Client: The target is macrophage migration inhibitory factor.

Target sequence: MPTFTVCTNVCRDSMPDTLLSDLTKLLAKATGKPAEYIAIHIMPDQMMSFGDSTDPCAVCSLSSIGKIGGPQNKSYSKLLCDYLTKQMNIPANRVYINFHDLNPANVGWNGSTFA

Starting nanobody: EVQLVESGGGVVQPGGSLRLSCAASGFTFSKYWMEWVRQAPGKGPEWVSSIDDDSDLKLYADSVKGRFTISRDNSKNTLYLQMNSLRPEDTALYYCARGYSFDDPDKYDDFEYSSQGTLVTVSS

Modelled complex:
């Protein structure tokens, strides 16, 4: 069930062709969740500011049923920020990642929930 | 003690190829992402490429995409960089670095790399 979203003012043309597959593999390894249940959503070219600046930035979220917690989130933050810096030239200090631990009853999939 | 020893550099003409090697010891090589970094004369360090622990994920800087290929052999504790279609701007000291490990993310040592590197010079 993990979902990862990136909202950024970086142009789509600046993104690697492998972006979606890279993030899927990265999150499957980091969360231990099957790749077929991972969803990635990238919103490039957005009107954004961070600290009253329009320099490259990103606002992200990682939602999962479990596998969200203090030590794990620190690991996710490091891994995802490194990727965004290396592949999109977004400095890590201009990235927020919101982490959400979801109740299985509150996640719908395939006409039902994970409850 | 972590040790990384690079080799395979040399002088090559534009359009040529080189294969760099990095021999690793003093840590569990197969648990770590590995990276190549280069430093041209008078410039700061530039990240070139990364490879995860089992070669499933390979990342490249835009300046080298399509020309360089990173690989590793965990049975030999060795990291490789195949460099094709070399250009004068690829001239730099190349060194490898130990990157991220899922087993110990707080012990991730940015730029934990050898003191030597291997020199690549691309000139006619």
């Amino acid at each position: 069930m993990p979902t990862f979203t990136v909202c950024t003012n970086v142009c789509r043309d600046s993104m690697p062709d492998t972006l979606l597959s890279d993030l899927t593999k990265l999150l499957a390894k980091a969360t231990g969740k099957p790749a077929e249940y991972i969803a990635i959503h990238i919103m490039p070219d957005q009107m954004m500011s961070f600290g009253d600046s329009t320099d490259p930035c990103a606002v992200c979220s990682l939602s999962s049923i479990g596998k969200i917690g203090g030590p794990q989130n620190k690991s996710y933050s490091k891994l995802l920020c490194d990727y965004l810096t290396k592949q999109m030239n977004i400095p890590a200090n201009r990235v927020y990642i919101n982490f959400h631990d979801l109740n299985p009853a509150n996640v719908g999939w395939n006409g039902s929930t994970f409850a | 003690e972590v040790q990384l020893v690079e080799s395979g550099g040399g002088v090559v003409q534009p359009g040529g190829s080189l294969r760099l090697s990095c021999a690793a010891s003093g840590f569990t090589f197969s648990k770590y992402w590995m990276e190549w970094v280069r430093q041209a004369p008078g410039k700061g360090p530039e990240w070139v490429s990364s490879i995860d622990d089992d070669s499933d994920l390979k990342l490249y800087a835009d300046s080298v995409k399509g020309r360089f290929t990173i690989s590793r052999d965990n049975s030999k504790n060795t990291l490789y960089l195949q460099m094709n279609s070399l250009r004068p701007e690829d001239t730099a000291l190349y060194y490898c670095a130990r990157g991220y490990s899922f087993d110990d993310p707080d012990k991730y040592d940015d730029f934990e790399y050898s003191s030597q590197g291997t020199l690549v010079t691309v000139s006619s």

Consultant: The structures and the effects on binding are all computational predictions, and none has been measured experimentally.

Client: Numbering each chain sequentially, what do Y100T and F102E do to the nanobody?

Consultant: They are expected to hurt badly. Both original rings rest on target Leu79, and Phe102 also reaches target Lys29 and Ala30. The mutant has no reliable pose, plausibly because polar side chains suit this hydrophobic patch poorly.

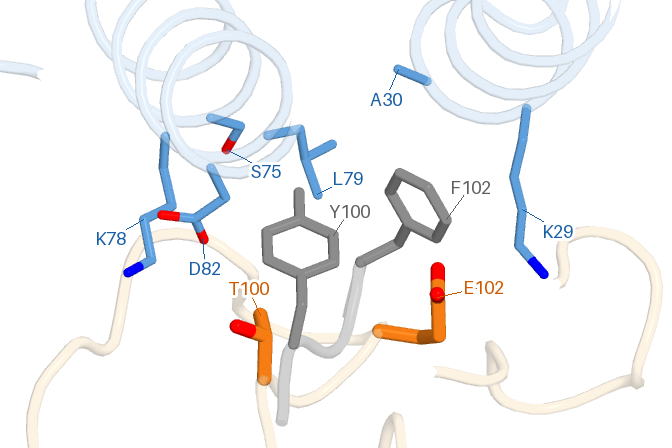
Y100T and F102E, with old side chains gray, new ones orange, and target residues including Lys29, Ala30 and Leu79 blue. These views use one predicted model apiece and draw its polar contacts as dashes; the text follows the consensus of the predictions, so the two can differ.

Client: What about S50R with D52G?

Consultant: The predicted effect is strongly negative. Glycine removes Asp52's salt bridge to target Lys29, while arginine puts positive charge where Ser50 grazes target Lys86. Either could explain why the binder cannot be placed confidently.

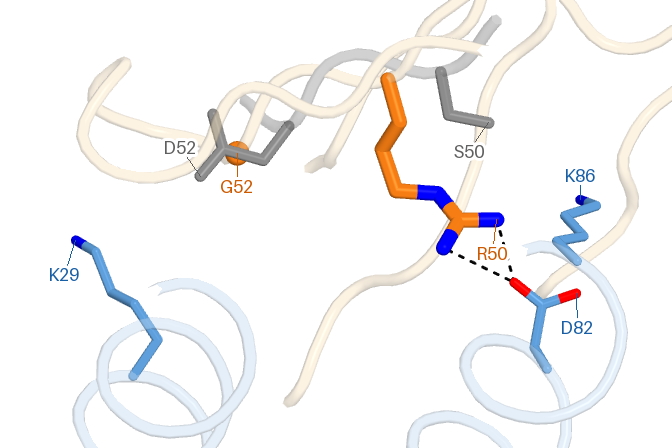
S50R and D52G with target Lys29, Asp82 and Lys86.

Client: And D56E?

Consultant: Predicted binding is essentially unchanged. Asp56 only brushes target Lys25 and Lys29, and glutamate keeps the charge and a faint Lys25 contact. The starting design remains the template.

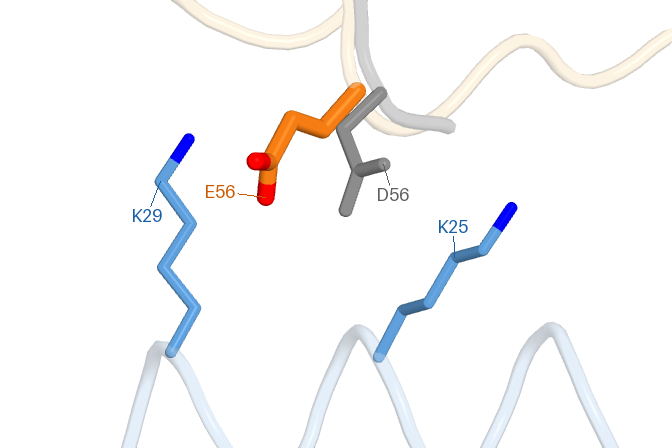
D56E beside target Lys25 and Lys29.

Client: How does S50Y with D53Q fare?

Consultant: This mutant is predicted to bind more weakly. Glutamine lacks the charge behind Asp53's salt bridge to target Lys29, and tyrosine may crowd target Lys86, though the new pose is too uncertain to tell.

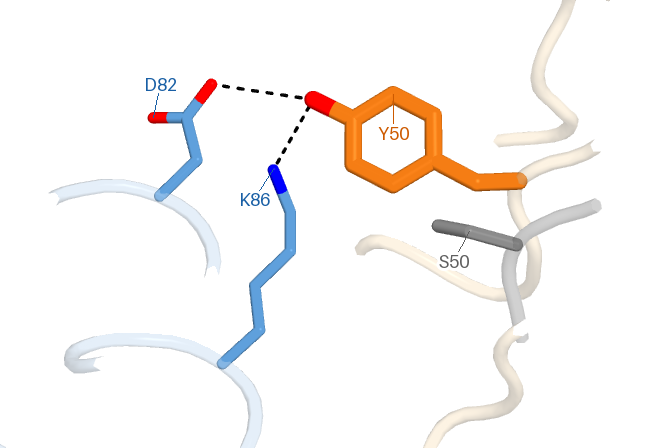
S50Y near target Asp82 and Lys86.

Client: What does Y100G do alone?

Consultant: It is expected to make little difference, and is not kept. Glycine gives up Tyr100's contact with target Leu79, suggesting that this ring contributes little overall.

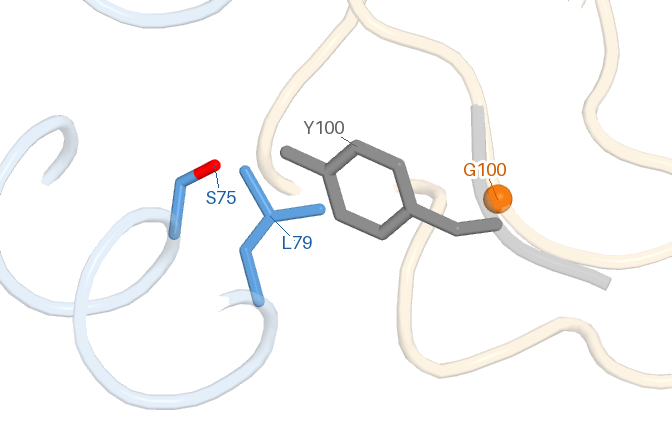
Y100G with target Ser75 and Leu79.

Client: And E35D with Y108K?

Consultant: The predicted effect is neutral, so the template stands. The shorter acid keeps the salt bridge to target Lys86. Lys108 loses tyrosine's contact with target Lys78, but binder Tyr100 and Asp109 now engage that lysine, and Tyr100 hydrogen-bonds to target Ser75's backbone, perhaps compensating.

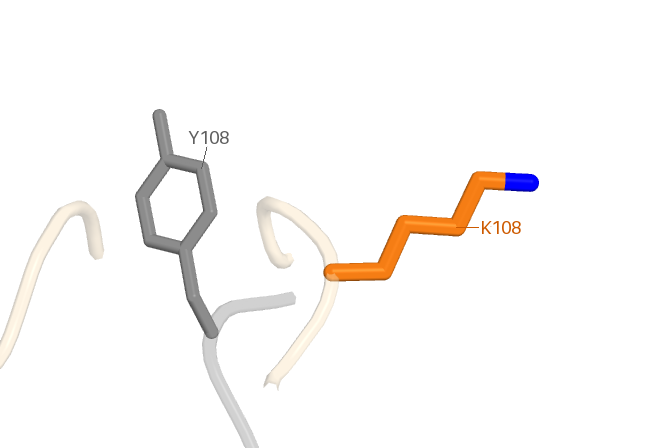
Y108K, with the old binder laid onto the new pose and no target residue close enough to draw.

Client: What happens with D52I and D56R?

Consultant: They are expected to hurt. Two acids near target Lys29 disappear, including the salt-bridging Asp52, and no dependable pose emerges. Arginine may also be repelled by target Lys25 and Lys29.

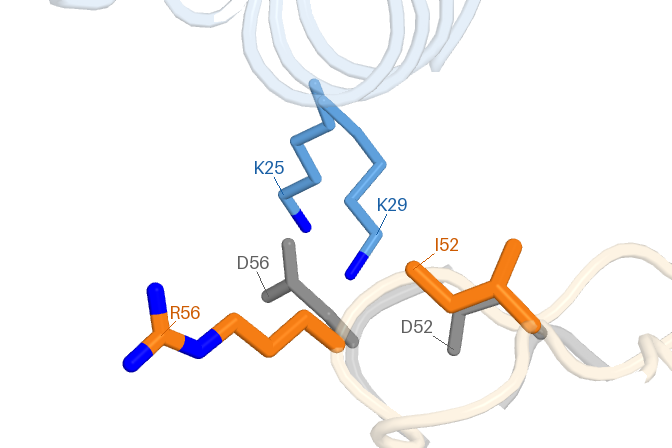
D52I and D56R with target Lys25 and Lys29.

Client: What about W33F?

Consultant: This mutant is predicted to bind more tightly and becomes the template. Trp33 lies against target Leu79, whereas Phe33 meets target Leu26. The smaller, wholly nonpolar ring may fit these leucines better.

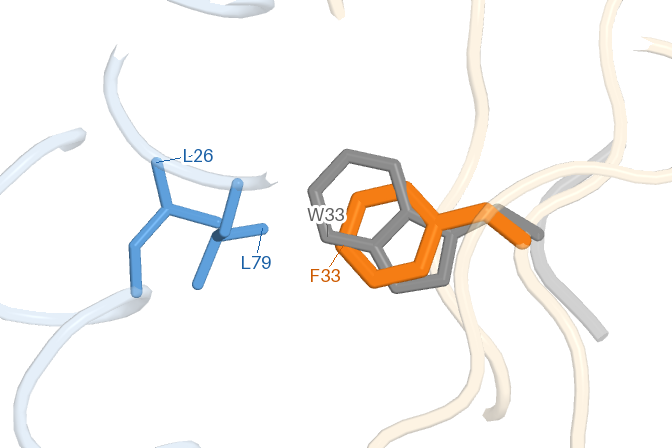
W33F with target Leu26 and Leu79.

Client: And S30D with Y100L?

Consultant: The predicted effect is positive, and both join the template. Tyr100 contacts target Ser75 and Leu79; Leu100 fits against target Lys78, Leu79 and Asp82. Binder Phe102 takes over target Leu26 from Phe33, while binder Glu35 comes near the like-charged Asp82. Position 30 makes no lasting contact either way, so leucine is the likelier contributor, though it is not isolated.

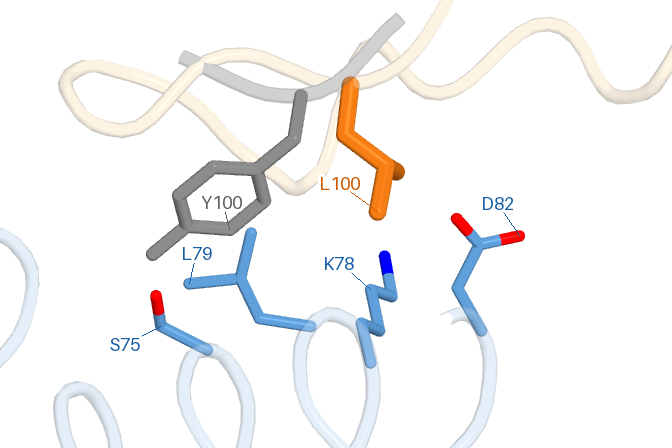
Y100L with target Ser75, Lys78, Leu79 and Asp82.

Client: How about S50R with Y108E?

Consultant: Much weaker binding is predicted. Arg50 gains a salt bridge to target Asp82 but sits close to target Lys86, which serine merely skims, so repulsion may outweigh the gain. Glu108, replacing a now unengaged tyrosine, hardly reaches target Lys78.

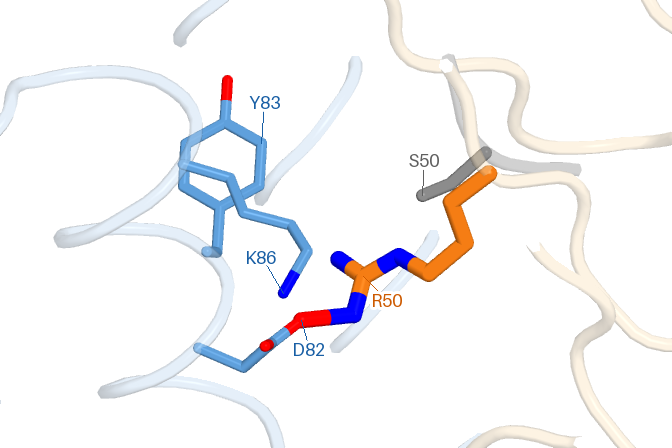
S50R with target Asp82, Tyr83 and Lys86.

Client: What do D53Y and F102M do?

Consultant: They are expected to hurt considerably. Tyr53 forfeits the salt bridge to target Lys29, although binder Asp56 forms one instead. Met102 keeps target Lys29, Ala30 and Leu79 but loses Leu26; a flexible chain may fill this site less well than a ring.

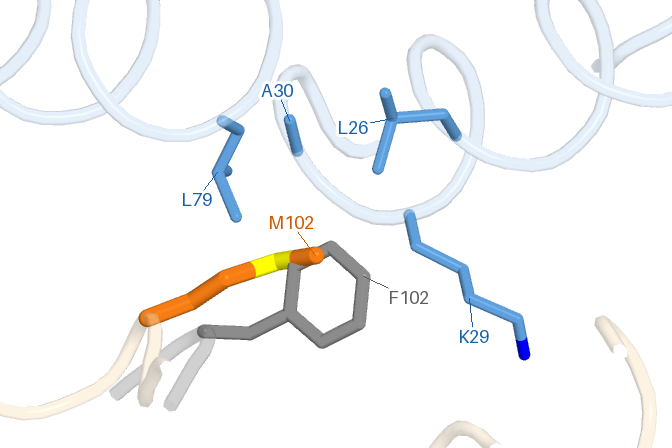
F102M with target Leu26, Lys29, Ala30 and Leu79.

Client: And S50N with F102A?

Consultant: The predicted effect is sharply negative. Alanine is probably too small to replace a ring spanning target Leu26, Lys29, Ala30 and Leu79. Without a trustworthy pose, asparagine's role near target Lys86 is unclear.

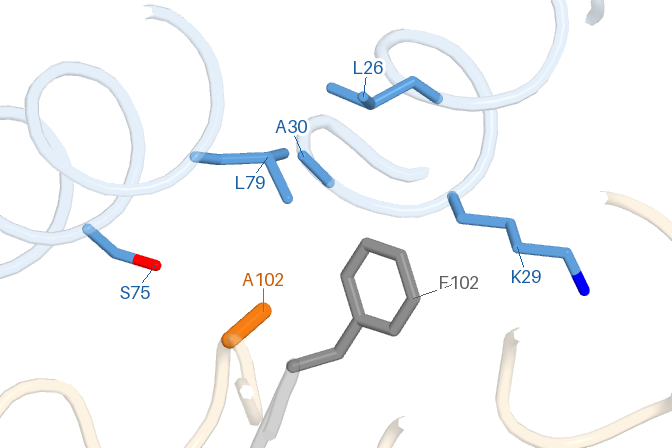
F102A with target Leu26, Lys29, Ala30, Ser75 and Leu79.

Client: What about L57Y with Y108H?

Consultant: This mutant is predicted to bind far more weakly. Tyr57 contacts target Asp22, Lys25 and Leu26 just as leucine does, and position 108 stays disengaged. The contacts do not explain the loss.

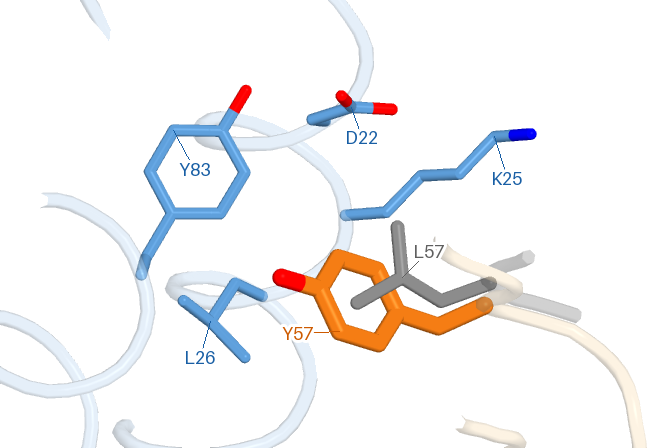
L57Y with target Asp22, Lys25, Leu26 and Tyr83.

Client: And F102Y with E112Q?

Consultant: The pair is expected to help and enters the template. Tyr102 preserves phenylalanine's contacts, and binder Phe33 gains target Leu79. Neither residue at 112 holds a target contact, and the benefit cannot be assigned to one substitution.

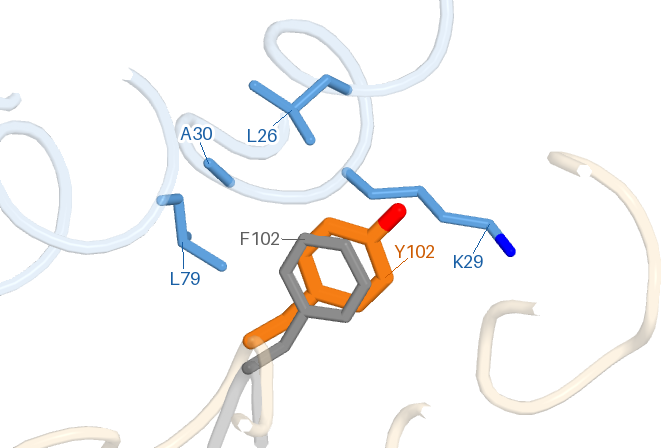
F102Y with target Leu26, Lys29, Ala30 and Leu79.

Client: How does D54Y with Y102D fare?

Consultant: Predicted binding is much weaker. Tyr54 abandons a salt bridge to target Lys29, and Asp102 only grazes target Ala30, Ser75 and Leu79. Losing charge pairing and aromatic packing together probably accounts for it.

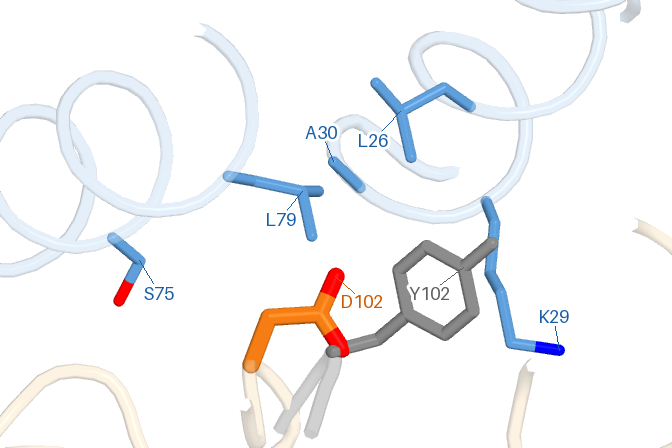
Y102D with target Leu26, Lys29, Ala30, Ser75 and Leu79.

Client: What about E35I with F111G?

Consultant: These are expected to hurt severely. Isoleucine removes a like charge near target Asp82, but also the salt bridge to target Lys86. Phe111 touches both lightly and might support its own loop. The mutant's placement is unresolved.

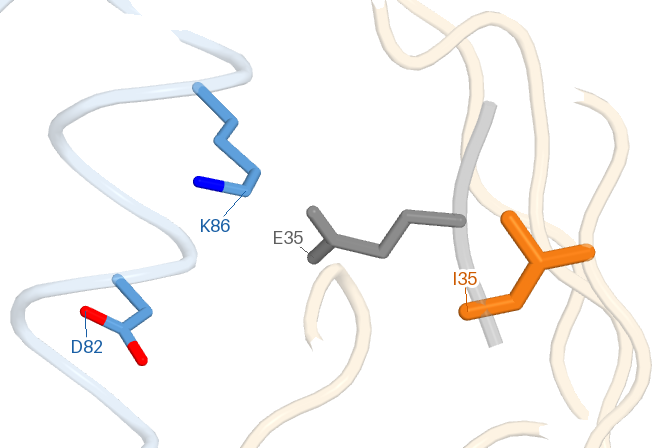
E35I near target Asp82 and Lys86.

Client: And L100Q with D106W?

Consultant: A large negative effect is predicted. Polar Gln100 keeps target Leu79 but loses Lys78 and Asp82. Trp106 trades a salt bridge with that Lys78 for contact with target Lys74, so both substitutions may loosen the hold on one lysine.

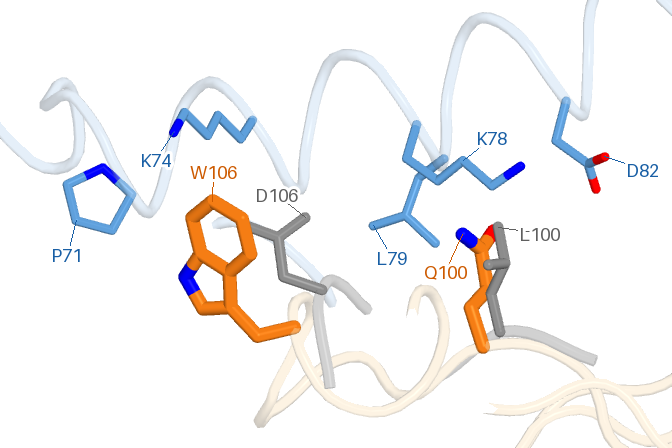
L100Q and D106W with target residues including Lys74, Lys78, Leu79 and Asp82.

Client: What do L59F and S101F do?

Consultant: The mutant is predicted to bind much more weakly. Phe59 retains target Tyr83 but swaps Gln87 for Asp22, and Phe101 loses serine's slight touch on target Leu79. Binder Asp56's backbone hydrogen bond to target Lys25 disappears, as do contacts from binder Leu57 and Pro105, suggesting that the added bulk shifts the interface.

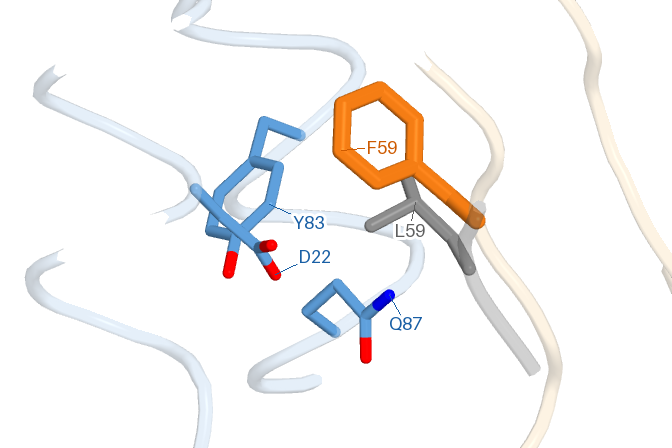
L59F with target Asp22, Tyr83 and Gln87.

Client: And L100G with K107S?

Consultant: They are expected to hurt greatly. Glycine loses leucine's contacts with target Lys78, Leu79 and Asp82, while position 107 has no stable partner before or after. Since Y100G is neutral in the starting design, leucine may contribute more than tyrosine, though K107S could act indirectly.

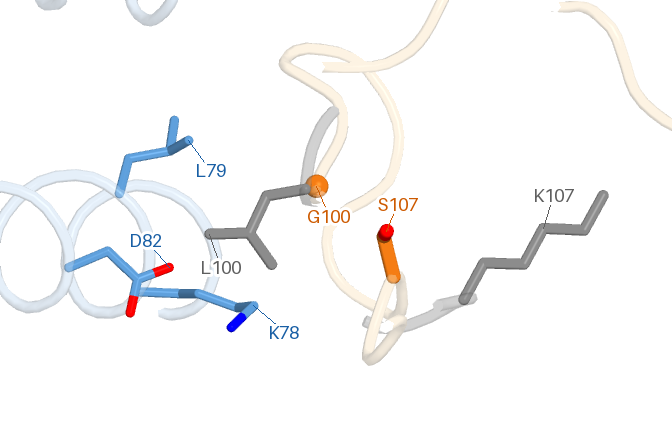
L100G and K107S with target Lys78, Leu79 and Asp82.

Client: Which design comes out best?

Consultant: The template carrying S30D, W33F, Y100L, F102Y and E112Q. It is predicted to bind far more tightly than the start, with a confidently modeled interface.

Its sequence: EVQLVESGGGVVQPGGSLRLSCAASGFTFDKYFMEWVRQAPGKGPEWVSSIDDDSDLKLYADSVKGRFTISRDNSKNTLYLQMNSLRPEDTALYYCARGLSYDDPDKYDDFQYSSQGTLVTVSS

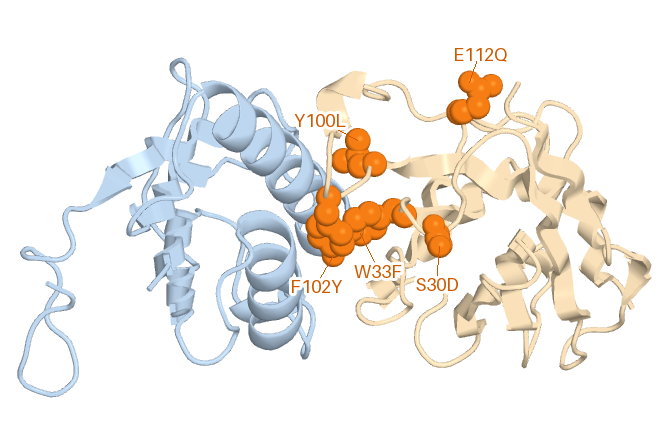
The whole final complex, target pale blue and binder pale orange, with substituted side chains as orange spheres.

Client: What does this target want from a binder?

Consultant: The predictions favor a hydrophobic center bordered by acids. Around target Leu26 and Leu79, they prefer phenylalanine at binder position 33, leucine at 100 and an aromatic ring at 102. Binder Leu57 covers target Asp22 and Leu26, binder Leu59 covers target Tyr83 and Gln87, and binder Trp47 rests on target Lys86.

The binder's acids pair with the target's lysines: Asp52, Asp53 and Asp54 with Lys29, Asp106 and Asp109 with Lys78, and Glu35 with Lys86.

The predictions disfavor removing acids from those bridges, enlarging binder Ser50, putting rings at 57 or 59, or losing the ring at 102. Those cautions all come from paired substitutions, so each position's share remains an inference.